Designing a minibinder against a Flavobacterium columnare DUF6881 protein

The target, a DUF6881 domain-containing protein from Flavobacterium columnare: MRYYKIEWIHNNNEEYPYLYILEIDSLQDETKKMEFYRDGRVYYATENIENGTFLSPIKFNDINDYNNSDDGEILKGIEITEENFNKQWLKGLACL

The starting binder, 81 residues long: MSLLEFLIELLEEILKKPSGISEEKVKEVFELFEKYEDEGNEIVFEIKDAFERYIYGEISNKELKDEVVKIVRKYKELKNQ

Co-folded model of the target and the binder:
């Protein structure tokens, strides 16, 4: 399993999160996703649970695809440790 | 390539980004419908319906992206049968 954190700086709407965390398996499939919103909302998905969001139906390619500016927004993506991912995941669940 | 195949490629391109669906991508979807004839495919109909509902303000950008996820998932499931 590999773990990622993606910060997203965008200009306005409350429809999209400012932070994602992802768990990715050896087949490049998302197995866990959590979304953090500016108003404090948290949505998450696992292979068996869809709570306000969905796992991607396409393969994860490369975290560097998440280090770009496009259409007035900035994406900053990094790989994180399992420990850091689990801490963020538990924090997000506590906000439900 | 068929209309379905062009549309699915475009939807997969949309899903590679965590961001919302750009208005440029929305235009590209409708340009494909103008260029290619609909063959009565259920997935093609679902794509057109979702994007039309977005254009008419019936669903939000996020709701459209959620529909795109569901449509691509359905396509992949049918393709694997």
């Amino acid at each position: 399993m590999r773990y990622y954190k993606i910060e997203w700086i965008h200009n306005n709407n409350e429809e999209y999160p400012y932070l994602y965390i992802l768990e990715i398996d050896s087949l490049q499939d998302e197995t866990k996703k959590m979304e953090f919103y500016r108003d404090g909302r948290v949505y998450y998905a696992t292979e068996n649970i869809e709570n306000g969001t969905f796992l991607s139906p396409i393969k994860f390619n490369d975290i560097n695809d998440y280090n770009n500016s496009d259409d007035g927004e900035i994406l900053k993506g990094i790989e994180i440790t399992e420990e850091n991912f689990n801490k963020q995941w538990l924090k997000g669940l506590a906000c439900l | 390539m068929s209309l379905l195949e062009f549309l699915i490629e475009l939807l997969e391109e949309i899903l590679k980004k965590p961001s919302g669906i750009s208005e440029e991508k929305v235009k590209e979807v409708f340009e494909l419908f103008e260029k290619y004839e609909d063959e009565g495919n259920e997935i093609v109909f679902e794509i057109k319906d979702a994007f039309e509902r977005y254009i008419y303000g019936e669903i939000s950008n996020k709701e459209l992206k959620d529909e795109v996820v569901k449509i691509v998932r359905k396509y992949k499931e049918l393709k694997n049968q």

The binder meets the target through its first helix, the following loop and its fourth helix. On helix 1, E12, L15 and K16 rest against target I58, with L15 also touching P57. In the loop, K17 forms a salt bridge with target D70, P18 sits among target Y20, Y66 and L75, and S19 meets target W8. Further along, binder S60, N61 and K62 engage the target loop carrying E15 and Y16. The rest of helix 4 runs across target F54 and P57, and its R73 pairs with target E50.

All structures and outcomes here come from a structural model and have not been verified by experiment. Mutations are always in the binder, and each mutant is built on and compared with the baseline, the best design up to that point.

1. Incorporating P18W and K62M is predicted to reduce affinity sharply. The model cannot place this mutant reliably, so we have only the old contacts to reason from. P18 fits against target Y20, Y66 and L75, where tryptophan may be too bulky. K62 lies along target E15 and Y16, and methionine removes its positive charge beside an acidic residue. Either change could be responsible, and neither is kept.

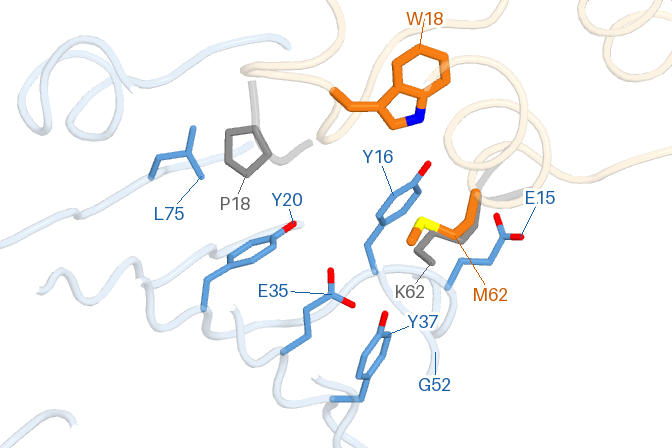
P18W and K62M laid onto the baseline's pose near target E15, Y16, Y20 and L75, with old side chains in gray, new ones in orange and target residues in blue. In every panel, a dashed line is a polar contact in that particular model; the text goes by what most predictions agree on, which may be fewer bonds.

2. The L15Y and S19V mutant is expected to lose much of its affinity, and it has no dependable docking geometry. L15 makes a snug aliphatic contact with target P57 and I58, which a longer, polar-tipped ring might disrupt. S19, beside target W8, trades its hydroxyl for a branched side chain that could restrict the loop. The two effects cannot be separated.

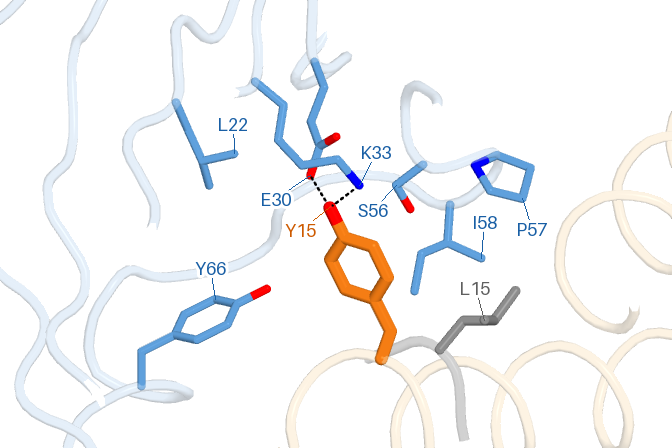
L15Y, shown with target P57, I58 and Y66.

3. The thing to know about R73E is that it greatly weakens the predicted interaction. Binder R73 forms a salt bridge with target E50, and with glutamate there, no clear binding mode emerges. This is a single mutation, so the loss belongs to this position. The natural inference is that an attractive charge pair has become a repulsive one.

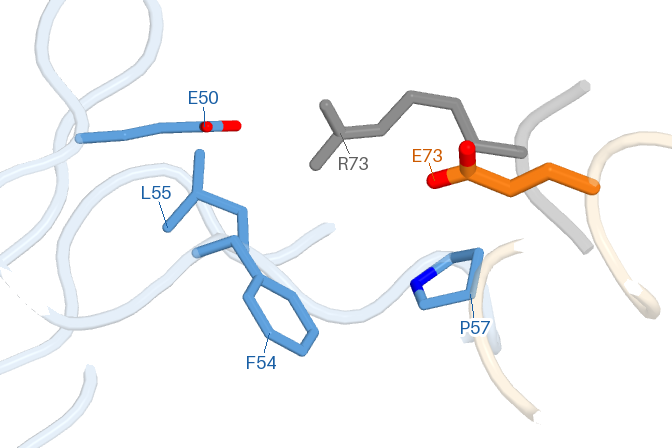
R73E, shown with target E50, F54, L55 and P57.

4. For the K65W and K76V mutant, predicted binding shows a large loss relative to the baseline, and the binder's placement becomes uncertain. K65 only grazes target Y16, but there may be little room for an indole in its place. K76 leans on target P57, a contact the much shorter valine might not reach. Valine is also a poorer helix former than lysine.

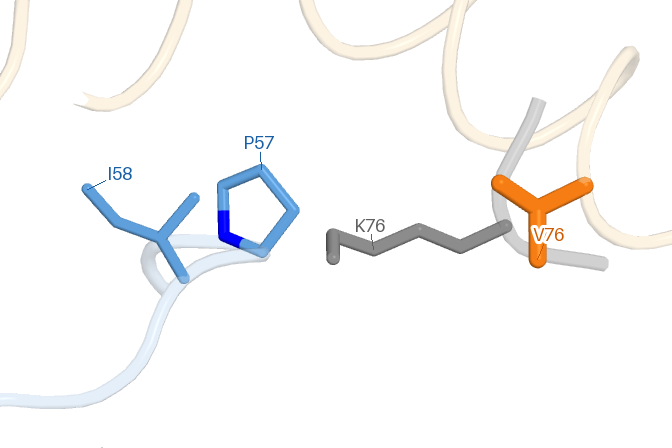
K76V laid onto the baseline's pose, beside target P57 and I58.

5. When L15P and S22G are applied, modelled binding weakens severely, leaving no convincing complex. S22 has no persistent contact with the target, though glycine could loosen its loop. L15P is the likelier culprit, since proline gives up the leucine's reach to target P57 and I58 and removes a backbone NH from helix 1. The pair does not prove that assignment.

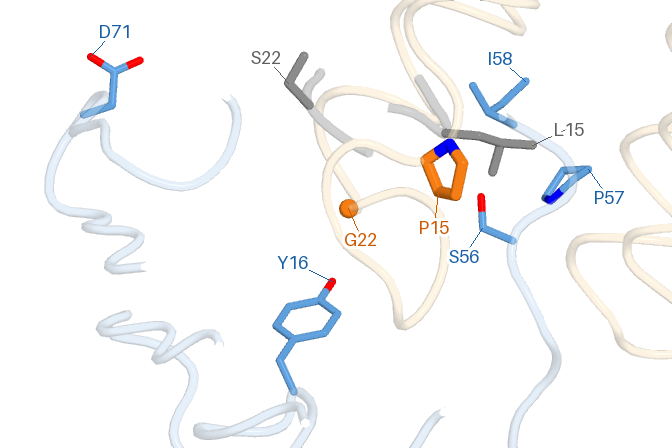
L15P and S22G, shown with target Y16, P57, I58 and D71.

6. Per the model, G20A with R73K probably lowers affinity, and the docking is again unresolved. Both mutations look mild. G20 just brushes target W8 and Y16, and alanine adds only a methyl group. Lysine keeps the charge at binder position 73, but is shorter than arginine and lacks its forked hydrogen-bonding head. A poorer pairing with target E50 is plausible, although an effect of the alanine cannot be excluded.

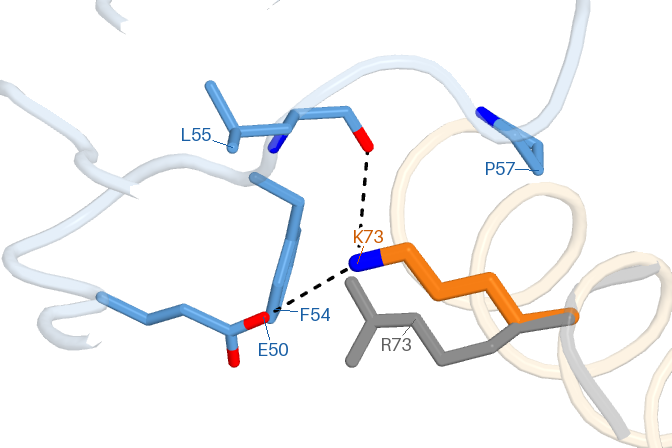
R73K, shown with target E50, F54, L55 and P57.

7. Incorporating D66W and K70I is predicted to reduce affinity. Binder D66 and K70, a helical turn apart, both lie against target F54. Hydrophobic side chains might seem better partners for that ring, yet the mutant settles into no reliable position. They may crowd the phenylalanine, or the original charges may help organize helix 4. The starting design is still the baseline.

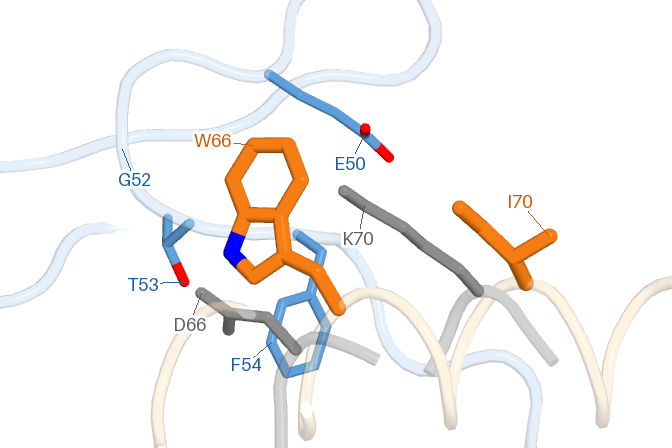
D66W and K70I, shown with target E50, G52, T53 and F54.

8. The K16E and G20L mutant is expected to gain affinity. Binder E16 does what the lysine did, resting on target I58 and hydrogen bonding through the backbone to Y66. The visible change is at position 20, where leucine reaches target N12, Y16 and E73 and makes a backbone hydrogen bond to E73.

The loop contacts shift around it. Binder K17 gives up its salt bridge to target D70 and touches Y66, P18 loses its backbone hydrogen bond to Y20, and S19 leaves W8. On helix 4, R73 picks up target P57. Filling the space beside the former glycine probably outweighs the losses, though K16E may contribute. Both mutations enter the baseline.

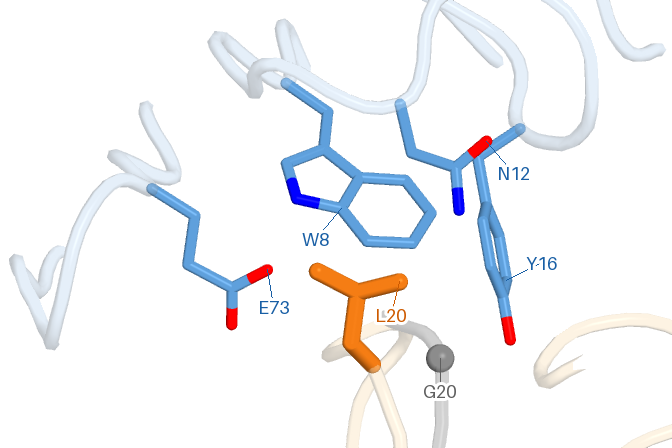
G20L, shown with target W8, N12, Y16 and E73.

9. P18I, for its part, greatly weakens the predicted interaction. In this baseline, binder P18 nestles among target W8, Y20, Y66 and L75, and with isoleucine the model finds no trustworthy fit. Hydrophobicity alone is evidently not enough. Proline stacks well against aromatic rings and constrains the backbone, and losing those properties would also fit the earlier result for the mutant containing P18W.

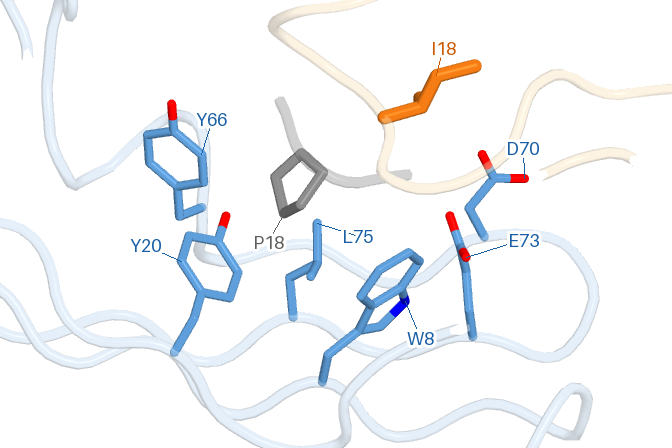
P18I laid onto the baseline's pose, among target W8, Y20, Y66 and L75.

10. For the S19V and V69W mutant, computed binding falls far below the baseline, with no well-defined complex. Binder S19 now hydrogen bonds to target E73, which a valine side chain cannot do. V69 sits against target F54 and P57, where tryptophan could prop the surfaces apart. S19V has appeared in both this mutant and an earlier poor one, but its own effect remains unknown.

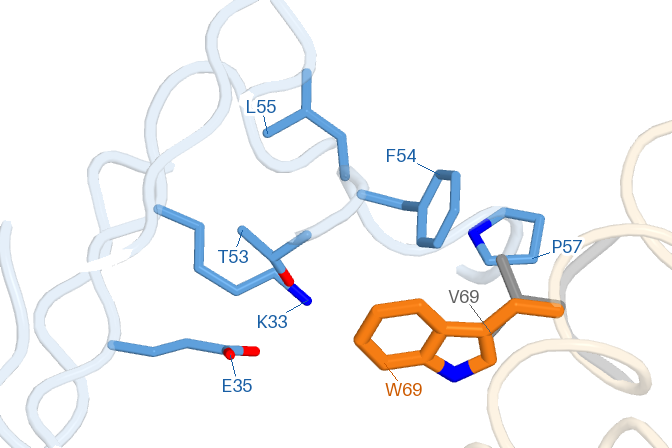
V69W, shown with target K33, F54, L55 and P57.

11. When L20P is applied, modelled binding weakens. Proline touches target W8 and Y16, but loses the leucine's contacts with N12 and E73, including the backbone hydrogen bond. That makes chemical sense, as proline has a shorter reach and no amide hydrogen to donate. Binder N61 and K65 also lose their packing against target Y16, and K17 leaves Y66. Leucine stays, and this single mutation supports a role for it in the earlier gain.

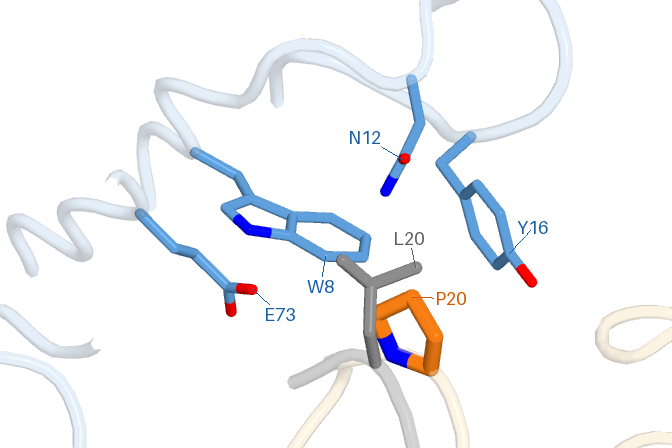
L20P, shown with target W8, N12, Y16 and E73.

12. Per the model, E31D with K62R probably boosts affinity. Position 31, on helix 2, makes no lasting target contact with either residue. R62 keeps the lysine's contacts with target E15 and Y16, and adds a salt bridge to E35, a hydrogen bond to Y37, and hydrogen bonds to the backbone of E15 and G52. Arginine's flat guanidinium can donate in several directions at once, which suits this cluster of acceptors. It is the likely source of the gain, though it is not tested alone. Both mutations are carried forward.

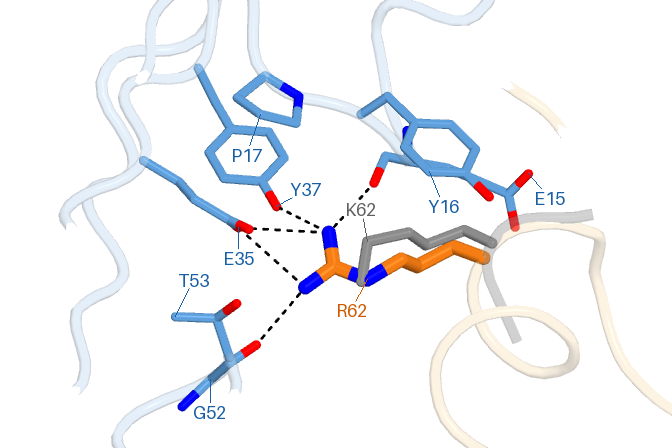
K62R, shown with target E15, Y16, E35, Y37 and G52.

13. Incorporating S22R and R62M is predicted to cut affinity drastically, and the model no longer agrees on where the binder sits. S22 has no regular partner on the target, so the contacts say little about arginine there. Methionine at 62 is long enough to lie along target Y16, but cannot replace the side-chain bonds to E35, Y37 and the nearby backbone. That loss is the probable cause, consistent with the earlier K62M mutant.

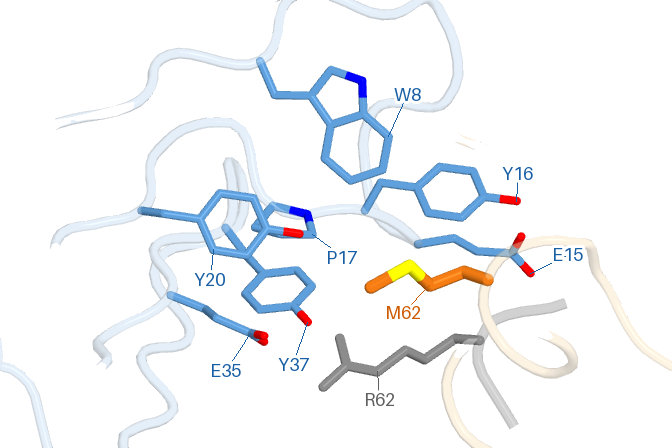
R62M, shown with target E15, Y16, E35 and Y37.

14. The K65H mutant is expected to gain affinity. Binder K65 rests against target Y16 in this baseline, whereas histidine only skims it, and binder K17 also loses its contact with target Y66. The contacts therefore do not explain the improvement. Removing a positive charge near R62 might help, but that is conjecture. H65 joins the baseline.

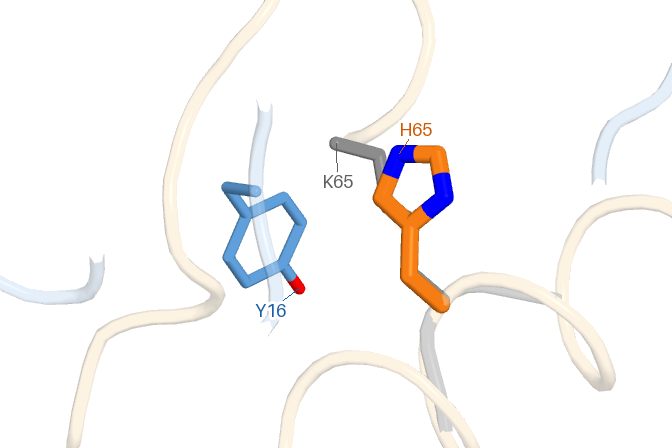
K65H, shown beside target Y16.

15. What matters about D66S is that it greatly weakens the predicted interaction. Serine still touches target F54, as the aspartate did. The noticeable difference lies a turn back along the helix, where binder R62 loses its hydrogen bond to the backbone of target E15. The aspartate may help hold the arginine in position, so that its value goes beyond its own contact with the target. D66 is retained.

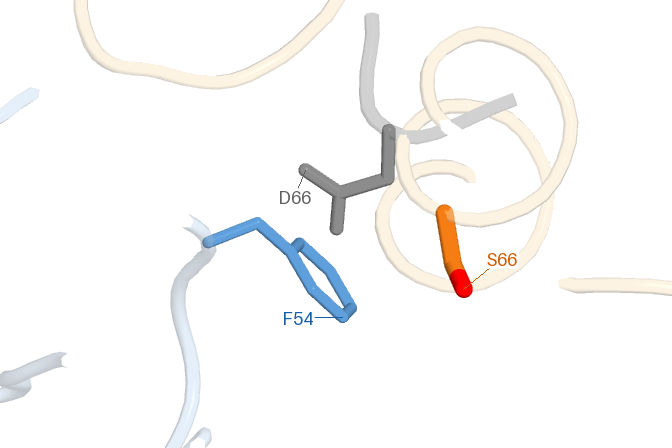
D66S, shown beside target F54.

16. For the K17Y and V69M mutant, predicted binding shows a large loss. Binder K17 currently hydrogen bonds to target N68 and touches L75, and tyrosine exchanges these for contacts with D65 and Y66. M69 keeps target F54 and P57 and extends to S56. Meanwhile binder L20 loses its contacts with target W8 and H10. Either larger residue might shift the binder enough to unseat that leucine, so the new contacts seem to come at the expense of better ones.

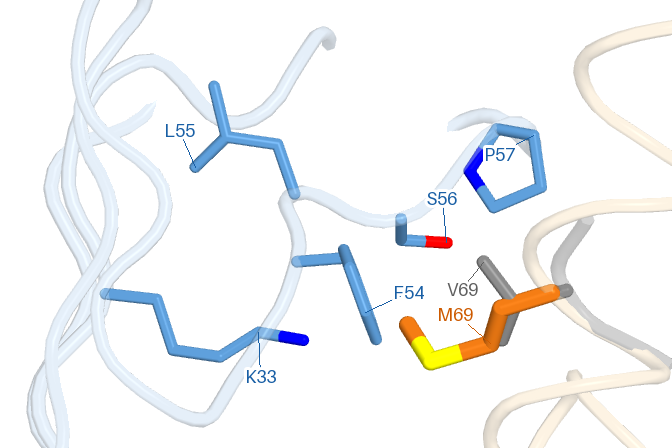
V69M, shown with target F54, L55, S56 and P57.

17. When R62H and R73M are applied, modelled binding weakens severely and no reliable complex remains. Histidine is shorter than arginine and mostly neutral, so it is unlikely to span target E35, Y37 and G52. Methionine at 73 cannot form the salt bridge with target E50. Both of the binder's ion pairs along helix 4 are removed together, and their shares of the loss are unknown.

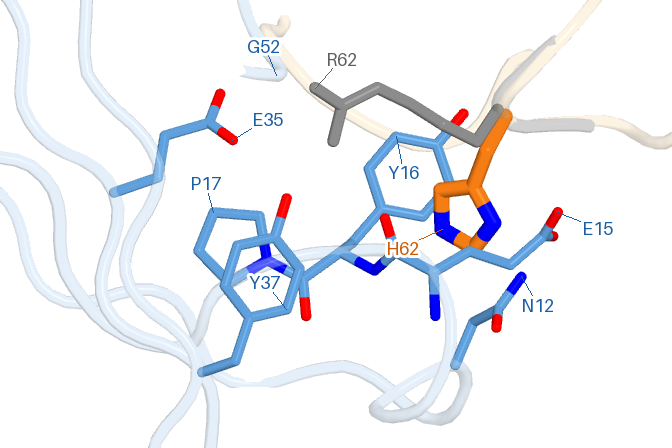
R62H laid onto the baseline's pose, near target E15, Y16, E35, Y37 and G52.

The best design is mutant 14, which carries K16E, G20L, E31D, K62R and K65H. It is predicted to bind far better than the starting design, and its interface is modelled with confidence.

Its sequence: MSLLEFLIELLEEILEKPSLISEEKVKEVFDLFEKYEDEGNEIVFEIKDAFERYIYGEISNRELHDEVVKIVRKYKELKNQ

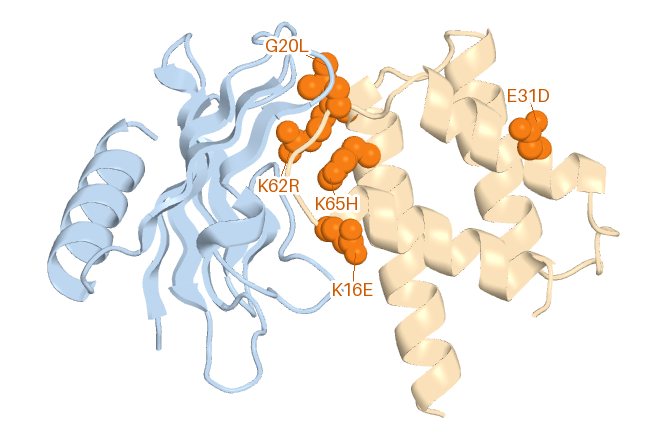
The final complex, with the target in pale blue, the binder in pale orange and the side chains that differ from the start as orange spheres.

The predictions favor a binder that meets this target's acidic residues with arginines and its aromatic surfaces with compact, well-fitted side chains. On helix 4, that means R62 for the site formed by target E15, E35, Y37 and G52, and R73 opposite target E50. Aspartate is preferred at 66, possibly to support R62, and histidine beats lysine at 65 for reasons that remain unclear. In the loop, they favor proline at 18 against target W8, Y20, Y66 and L75, and leucine at 20, which touches W8, H10 and Y16 while its backbone bonds to target E73.

The best design also keeps L15 and V69 against the target's F54, P57 and I58 patch, K17 beside target N68, and S60 and N61 on target E15 and Y16. The evidence for these is less direct, since they were mutated only in pairs or not at all. The clearest things to avoid are an acid at 73, isoleucine at 18, proline at 20 and serine at 66. The paired mutants also argue against giving up the positive charge at 62, or adding large aromatic residues at positions that already fit against the target.